Scientist: A helical glutamate sits beside a hydrophobic patch at this site on the PqqD family protein from Methylocystis echinoides.

The target sequence is: MQPDCKRVYKRVEGVEFNETHDGMLVYDETGEKVHFVNLTASAILELCDGETDVEDMTNIMQEAFDLPAPPVEEVNECVTVLLSQGLIRVCGQS

The starting antibody Fv is: VH: QVQLQQPGAEVVKPGASVRLSCKASGYNFRHFIMNWVKQRPGQGLEWIGNIYAYLGIINHNEKFKSKATLTADTSSSTAYMQLSSLTSDDSAVYYCARSSRFAPRFRYWGQGTTLTVSS VL: DVQMTQSPASLSVSVGETVTITCRASENVYNYVAWYQQKQGKSPQLLVYAGSKLAAGVPSRFSGSGSGTQYSLKINSLQSEDFGSYYCQHYYNGVFTFGSGTKLEIK

Predicted complex (target, then binder):
Amino acid sequence: MQPDCKRVYKRVEGVEFNETHDGMLVYDETGEKVHFVNLTASAILELCDGETDVEDMTNIMQEAFDLPAPPVEEVNECVTVLLSQGLIRVCGQS
Amino acid sequence: QVQLQQPGAEVVKPGASVRLSCKASGYNFRHFIMNWVKQRPGQGLEWIGNIYAYLGIINHNEKFKSKATLTADTSSSTAYMQLSSLTSDDSAVYYCARSSRFAPRFRYWGQGTTLTVSS
Amino acid sequence: DVQMTQSPASLSVSVGETVTITCRASENVYNYVAWYQQKQGKSPQLLVYAGSKLAAGVPSRFSGSGSGTQYSLKINSLQSEDFGSYYCQHYYNGVFTFGSGTKLEIK
């Protein structure tokens, strides 16, 4: 569990964002697919920059959304979904 | 504790430029957006613009686009606003305020800098 | 650009009364509306965001409501510490706009 908080992810190349009022439409140029991600997932996707580890993501999310605690479970679940959708890849460990 | 520290006052001559500062602490500076707000005596709040250092994005209220230049120094966690060609209309309190891209609200504010343009 | 028409511009009321301040947008703003209180000589403070969500530490006598183009801030059972100025704020596409403000004076 603790080693996963140091993992770093990066958005795959060619992913385009189109903001909506409820989240984002994400265009996957390789498959000509459109994914909808809600507001929380779009924030996490933006933070998948190849430099921000999961611990930093949870702290940034906590502050950005005024949460009482870092949203560790929610971030981990979201990253798993984004991986399965092919929108991000593992980039290393910090 | 999130804190935004601003100098209390600045006095400048008409026609000059001034650079106002907002030093942030207690959070990851580059991943949040710094906003600037003007309030003349007895008047309402006017949003000037903001800067998001992480993505290099700057937005302006069109009214202030030629008046205000926004920069940030992530190594010192400090946002700057330069005001040019100062006139008495620029005499006001200037606030910095933090927002984020996905939570567009100003929860944290500086105490404000009172700018006096002395004629 | 979205215009925010805030009313009333000023209001004199007694402690214990219920106050409603409104903001009307020139077009649908999708609940991207916040409300701020500013006491004399102080920085503004966030009261309500996302149209109706109360910021941490704000007393429950404050509430926000609305949808589309019409948004309201309500103060139930006004307290002496509630006087000051109130501002609505709209967000769209990286840009913020404040309403003109409402000065609340306690009589």
């Amino acid at each position: 569990m603790q080693p996963d908080c140091k993992r770093v992810y990066k958005r795959v190349e060619g992913v385009e964002f189109n903001e909506t009022h409820d989240g984002m439409l994400v265009y996957d140029e390789t498959g000509e697919k459109v994914h909808f991600v809600n507001l929380t997932a779009s924030a996490i996707l933006e933070l998948c920059d190849g430099e921000t580890d999961v611990e930093d993501m949870t702290n940034i999310m906590q502050e950005a959304f005024d949460l009482p605690a870092p949203p560790v479970e929610e971030v981990n679940e979201c990253v798993t979904v984004l991986l399965s959708q092919g929108l991000i890849r593992v980039c290393g460990q910090s | 504790q999130v804190q935004l520290q601003q100098p209390g006052a600045e006095v400048v001559k008409p026609g000059a430029s001034v650079r106002l500062s907002c030093k942030a602490s207690g959070y990851n500076f580059r991943h949040f957006i710094m906003n600037w707000v003007k309030q003349r005596p007895g008047q309402g709040l006017e949003w000037i613009g903001n800067i998001y250092a992480y993505l290099g994005i700057i937005n302006h209220n069109e009214k202030f686009k030629s008046k205000a230049t926004l920069t940030a120094d992530t190594s010192s966690s400090t946002a700057y606003m330069q005001l040019s060609s100062l006139t008495s209309d620029d005499s006001a309190v200037y606030y910095c305020a933090r927002s984020s891209r996905f939570a567009p609200r100003f929860r944290y504010w500086g105490q404000g800098t009172t700018l006096t343009v002395s004629s | 650009d979205v215009q925010m028409t805030q009313s009333p511009a000023s209001l004199s009321v007694s402690v214990g009364e219920t106050v409603t301040i409104t903001c009307r947008a020139s077009e649908n703003v999708y609940n991207y509306v916040a409300w701020y209180q500013q006491k004399q000589g102080k920085s503004p403070q966030l009261l309500v965001y996302a149209g109706s969500k109360l910021a941490a530490g704000v007393p429950s006598r404050f509430s926000g409501s609305g949808s589309g183009t019409q948004y309201s801030l309500k103060i139930n059972s006004l307290q002496s510490e509630d006087f000051g100025s109130y501002y609505c704020q709209h967000y769209y596409n990286g840009v913020f706009t404040f309403g003109s403000g409402t000065k609340l004076e306690i009589k």

How do they meet?

Colleague: Every structure and outcome here is predicted, and none is measured. Numbering runs sequentially along each chain, with HC for heavy and LC for light. That glutamate, target E46, meets HC Y52, Y54, R101 and F102. HC arginines also pair with target E63 and D66, while LC tyrosines contact target H21.

Scientist: What comes of HC N28D/Y52R/F102Y/R107I?

Colleague: The set is predicted to be roughly neutral, so the start remains the incumbent. HC R52 replaces a hydrogen bond with salt bridges to target E19 and E46, HC D28 rests on target I60, and HC Y102 keeps a ring against target L39 and A43. Possibly offsetting the gains, HC 101 and 107 lose their salt bridges, and HC Y54 its hydrogen bonds.

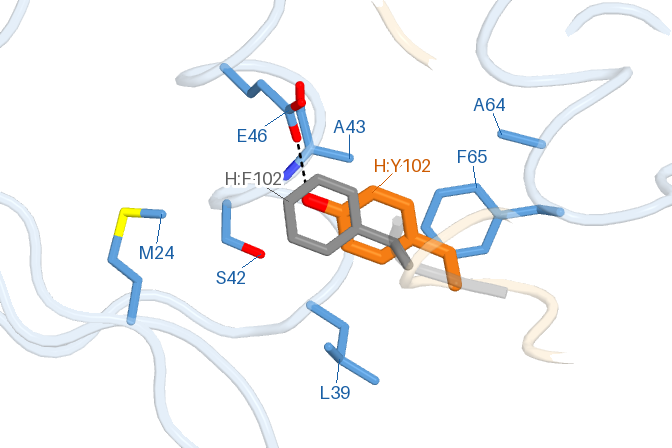
HC F102Y is shown near target L39, A43 and E46, with the old side chain gray, the new one orange and target residues blue. Here and below, any dashes link polar atoms that lie close in one sampled model; a bond that most other predictions lack is treated as absent in the text.

Scientist: And HC L55T, in CDR-H2?

Colleague: It underperforms in silico. The leucine only grazes target E46, yet the variant has no reliable pose. The contacts do not explain this.

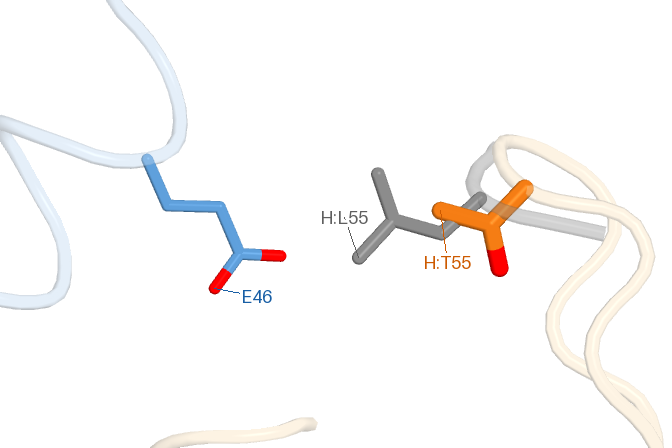
HC L55T is overlaid on the earlier pose beside target E46.

Scientist: What about HC F32R, in CDR-H1?

Colleague: That is predicted to be deleterious. The phenylalanine lies against target I60, E63 and A64, and the variant cannot be placed with confidence. A ring may suit this partly nonpolar surface better than a flexible, charged side chain.

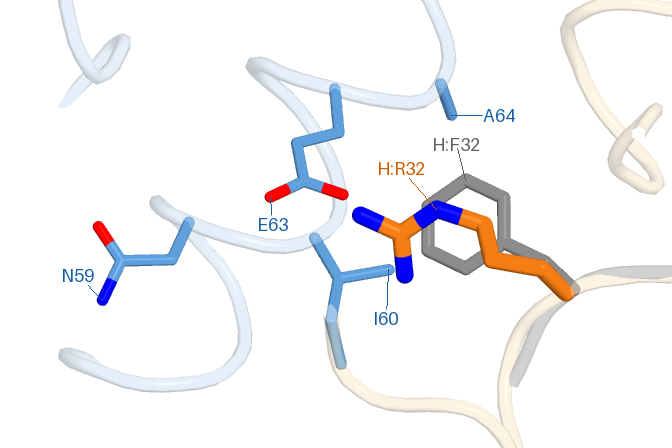
HC F32R is overlaid on the earlier pose near target I60, E63 and A64.

Scientist: How does HC Y54F/S100R/F102N/R107Q fare?

Colleague: It is inferior by the score, with no dependable pose. It removes the HC Y54 hydroxyl near target E46 and D49, the HC F102 ring on the hydrophobic patch, and the HC R107 charge facing target D66. Any of these, or the added bulk at HC 100, could matter.

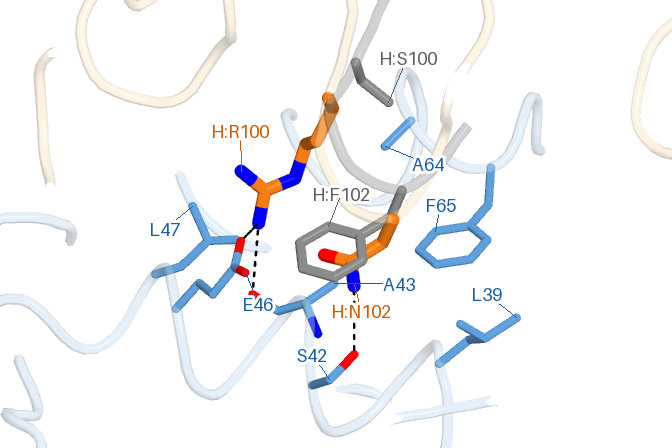
HC S100R/F102N is shown with target L39, A43, E46 and A64.

Scientist: And HC F102D alone, in CDR-H3?

Colleague: It is predicted to destabilize the complex severely. The phenylalanine covers target M24, L39, S42, A43, E46 and F65, and no convincing pose emerges with aspartate. Presumably it sacrifices that packing while bringing a negative charge near target E46.

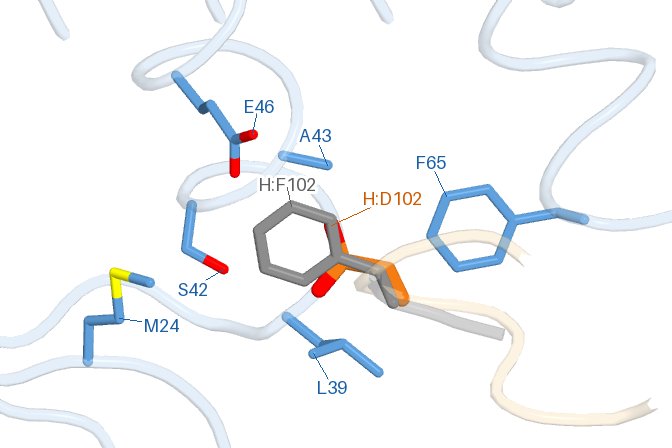
HC F102D is overlaid on the earlier pose among target M24, L39, A43, E46 and F65.

Scientist: What about HC S100A, in the same loop?

Colleague: It outperforms the start by a wide margin in silico and becomes the incumbent. Serine scarcely reaches target A64, whereas alanine nestles against it. HC A103 gains contact with target F65 as HC F102 loses it, and the salt bridge from HC R30 to target E51 disappears. Dropping the hydroxyl plausibly avoids burying a polar group against a nonpolar surface.

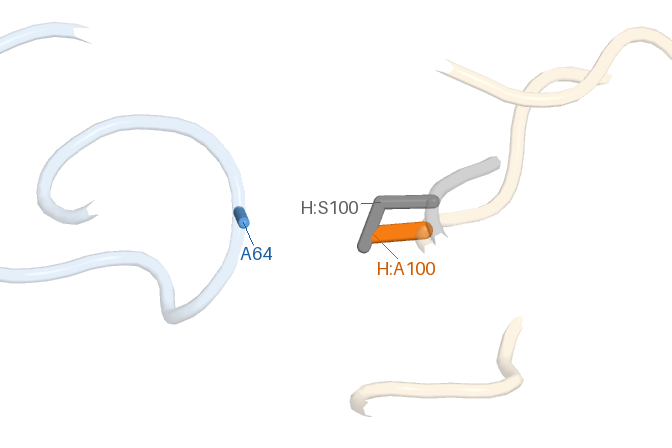
HC S100A is shown beside target A64.

Scientist: What follows from HC R101D/A103G/Y108T with LC Y32T?

Colleague: The variant is far inferior by the score, and its pose is uncertain. HC R101 pairs with target E19 and E46, so aspartate probably brings repulsion. The side chains of HC A103 on target F65 and LC Y32 on target H21 go too, so the cause is not isolated.

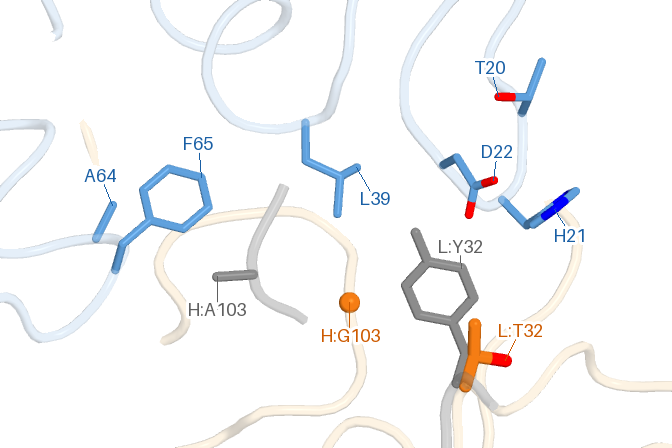
LC Y32T and HC A103G are overlaid on the earlier pose near target H21 and F65.

Scientist: And LC G94K, in CDR-L3?

Colleague: It is predicted to be strongly deleterious. The glycine has no persistent target contact and the variant has no reliable pose, so contacts offer no explanation. The loop may need glycine's small size or backbone freedom.

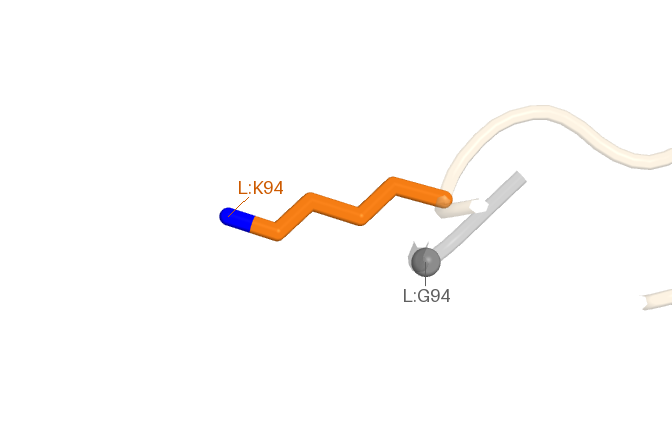
LC G94K is overlaid on the earlier pose, with no target residue close enough to draw.

Scientist: How about HC Y54R/R98W/F102N with LC Y30F?

Colleague: It underperforms badly in silico. HC R54 gains salt bridges to target E46 and D49 but approaches the like-charged target R11. HC W98 touches target E63 without the former salt bridge, HC N102 gives up target L39 and S42, and HC R105 loses its pairing with target D66. The new ion pairs apparently cannot compensate.

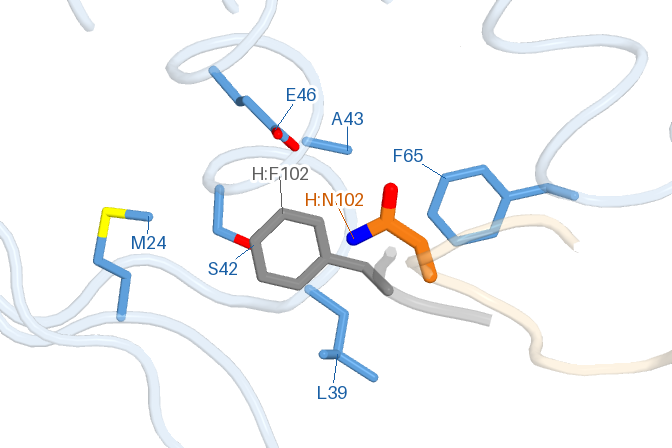
HC F102N is shown with target L39, S42, A43 and F65.

Scientist: What of HC F32Y/R101I/F102W/R107P?

Colleague: Together they are predicted to destabilize the complex greatly. The arginines pairing with target E19, E46 and D66 are gone, and no trustworthy pose remains. Lost charge is a plausible cause, though the larger rings or the proline could also fit poorly.

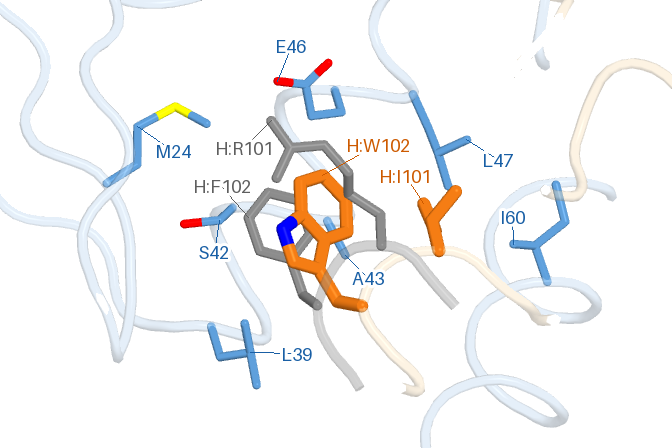
HC R101I/F102W is shown with target M24, L39, A43 and E46.

Scientist: And HC F32I/R98K with LC Y30R/Y32F?

Colleague: By the score, this is far inferior. HC K98 keeps the salt bridge to target E63, but the pose shifts. HC I32 loses the ring's hold on target I60, E63 and A64, both LC positions let go of target H21, and HC Y52 and Y54 lose hydrogen bonds to target E46. New contacts from HC Y27 seem insufficient.

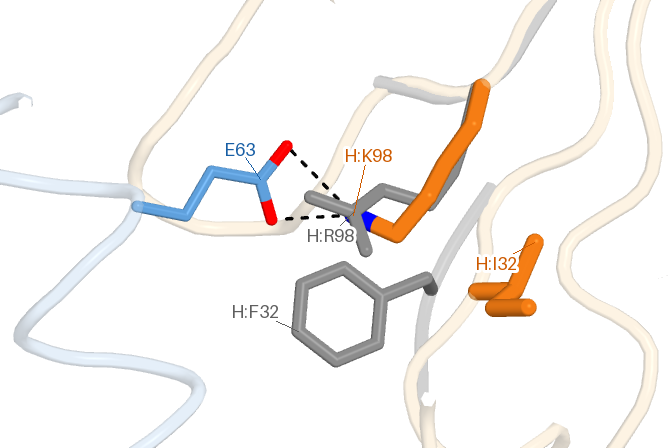
HC F32I/R98K is shown near target E63, with the old binder laid onto the new pose.

Scientist: What does HC R98Y do, at the base of CDR-H3?

Colleague: It is predicted to be highly deleterious. Arginine lies along target E63 and forms a salt bridge with it, while the tyrosine variant has no dependable pose. That suggests the positive charge matters.

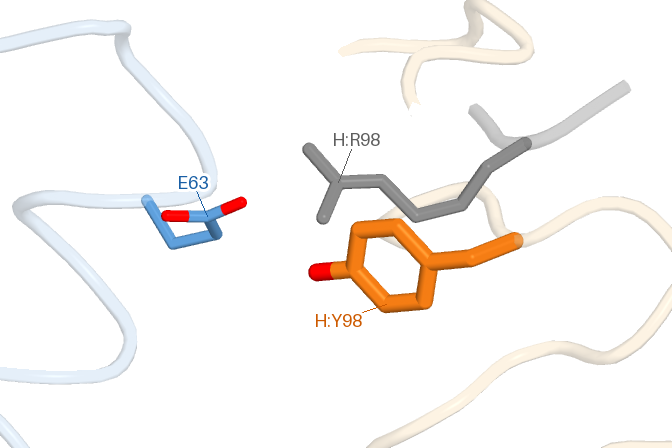
HC R98Y is shown beside target E63.

Scientist: And HC H31Y, in CDR-H1?

Colleague: It is predicted to stabilize the complex and joins HC S100A in the incumbent. Tyrosine keeps histidine's packing against target L47 and I60 and adds a hydrogen bond to target T52. Its longer reach probably finds a polar partner without costing the ring contact.

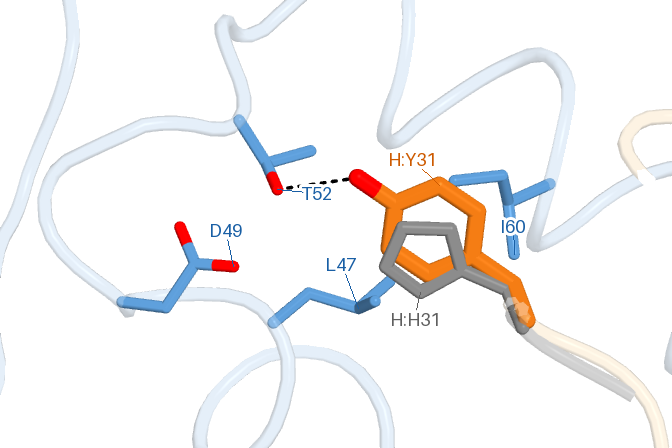
HC H31Y is shown with target L47, T52 and I60.

Scientist: How does HC Y27R/N28R with LC Y32A/Y92W fare?

Colleague: It is superior by the score, and all the substitutions carry forward. In CDR-H1, HC 27 loses contact with target E63, but HC R28 now lies against target N59 and I60, while HC F32 leaves I60. LC A32 loses the hydrogen bond to target H21 and most of its packing, while LC W92 covers target E19, T20 and H21, where tyrosine had no lasting contact. The gains seem to outweigh the losses, though no single substitution can take the credit.

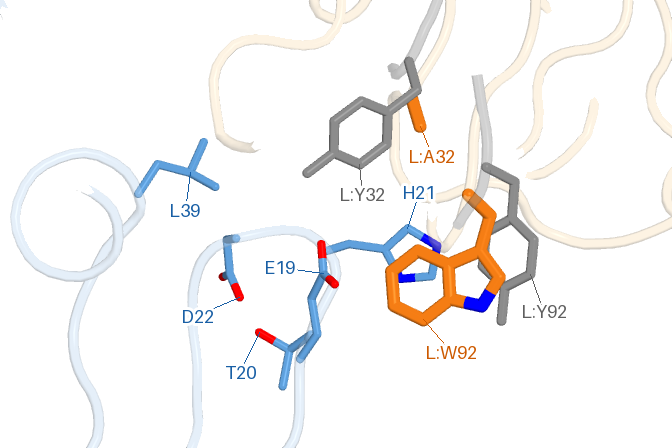
LC Y32A/Y92W is shown with target E19, T20 and H21.

Scientist: What about HC Y52K, in CDR-H2?

Colleague: In silico, it underperforms the incumbent heavily. Tyrosine both presses against target E46 and hydrogen-bonds to it. Lysine offers a salt bridge instead, and neighbouring HC Y54 loses its packing and backbone hydrogen bond there. The ring may support a local fit that charge alone cannot.

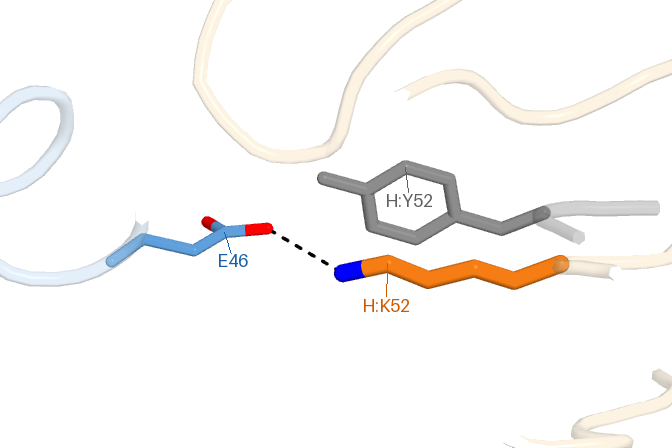
HC Y52K is shown beside target E46.

Scientist: And HC R101Y, in CDR-H3?

Colleague: It is predicted to destabilize the complex sharply. Arginine bridges target E19 and E46, and the variant cannot be placed reliably. A neutral ring presumably cannot replace that pairing with both acids.

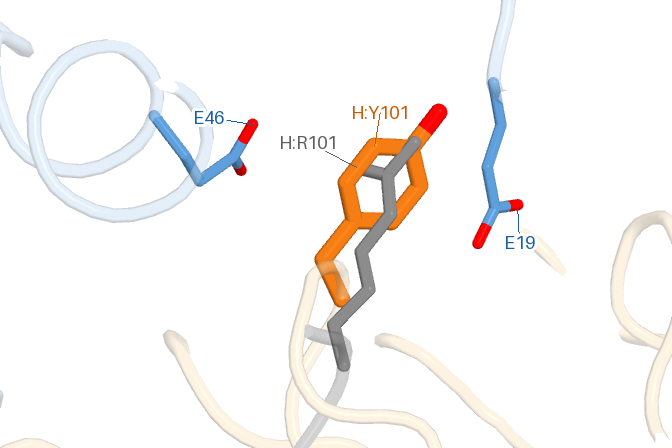
HC R101Y is shown with target E19 and E46.

Scientist: Which design is best overall?

Colleague: The one carrying HC Y27R/N28R/H31Y/S100A and LC Y32A/Y92W. It far outperforms the start in silico, and its interface is confidently predicted, although the hydrogen bond to target T52 no longer appears.

Its sequence is: VH: QVQLQQPGAEVVKPGASVRLSCKASGRRFRYFIMNWVKQRPGQGLEWIGNIYAYLGIINHNEKFKSKATLTADTSSSTAYMQLSSLTSDDSAVYYCARSARFAPRFRYWGQGTTLTVSS VL: DVQMTQSPASLSVSVGETVTITCRASENVYNAVAWYQQKQGKSPQLLVYAGSKLAAGVPSRFSGSGSGTQYSLKINSLQSEDFGSYYCQHYWNGVFTFGSGTKLEIK

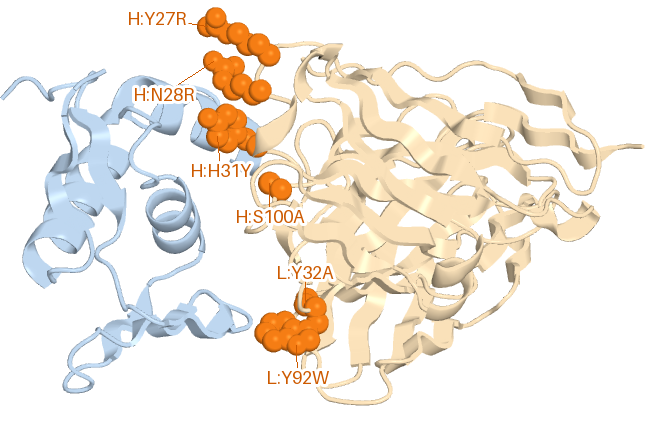
The final complex shows the target in pale blue, the binder in pale orange and the side chains that differ from the start as orange spheres.

Scientist: So what does this target want from a binder?

Colleague: The predictions favor a nonpolar CDR-H3 centre flanked by positive charge. HC F102 covers the patch around target L39 and A43, while the small HC A100 and A103 fit against target A64 and F65. HC R98 pairs with target E63, and HC R101 with target E19 and E46. HC R105 and R107 meet target D66, though neither is tested alone.

Around that centre they favor aromatics: HC Y52 and Y54 at target E46, HC Y31 on target L47 and I60, and HC F32 on target E63 and A64. LC W92 near target H21 and HC R28 on target N59 and I60 are supported only as part of a combination.

They argue against aspartate at HC 102, tyrosine in place of HC R98 or R101, and trading the ring at HC 32 or 52 for a positive charge merely because an acid is near. They also favor keeping HC L55 and LC G94, however little target contact those make.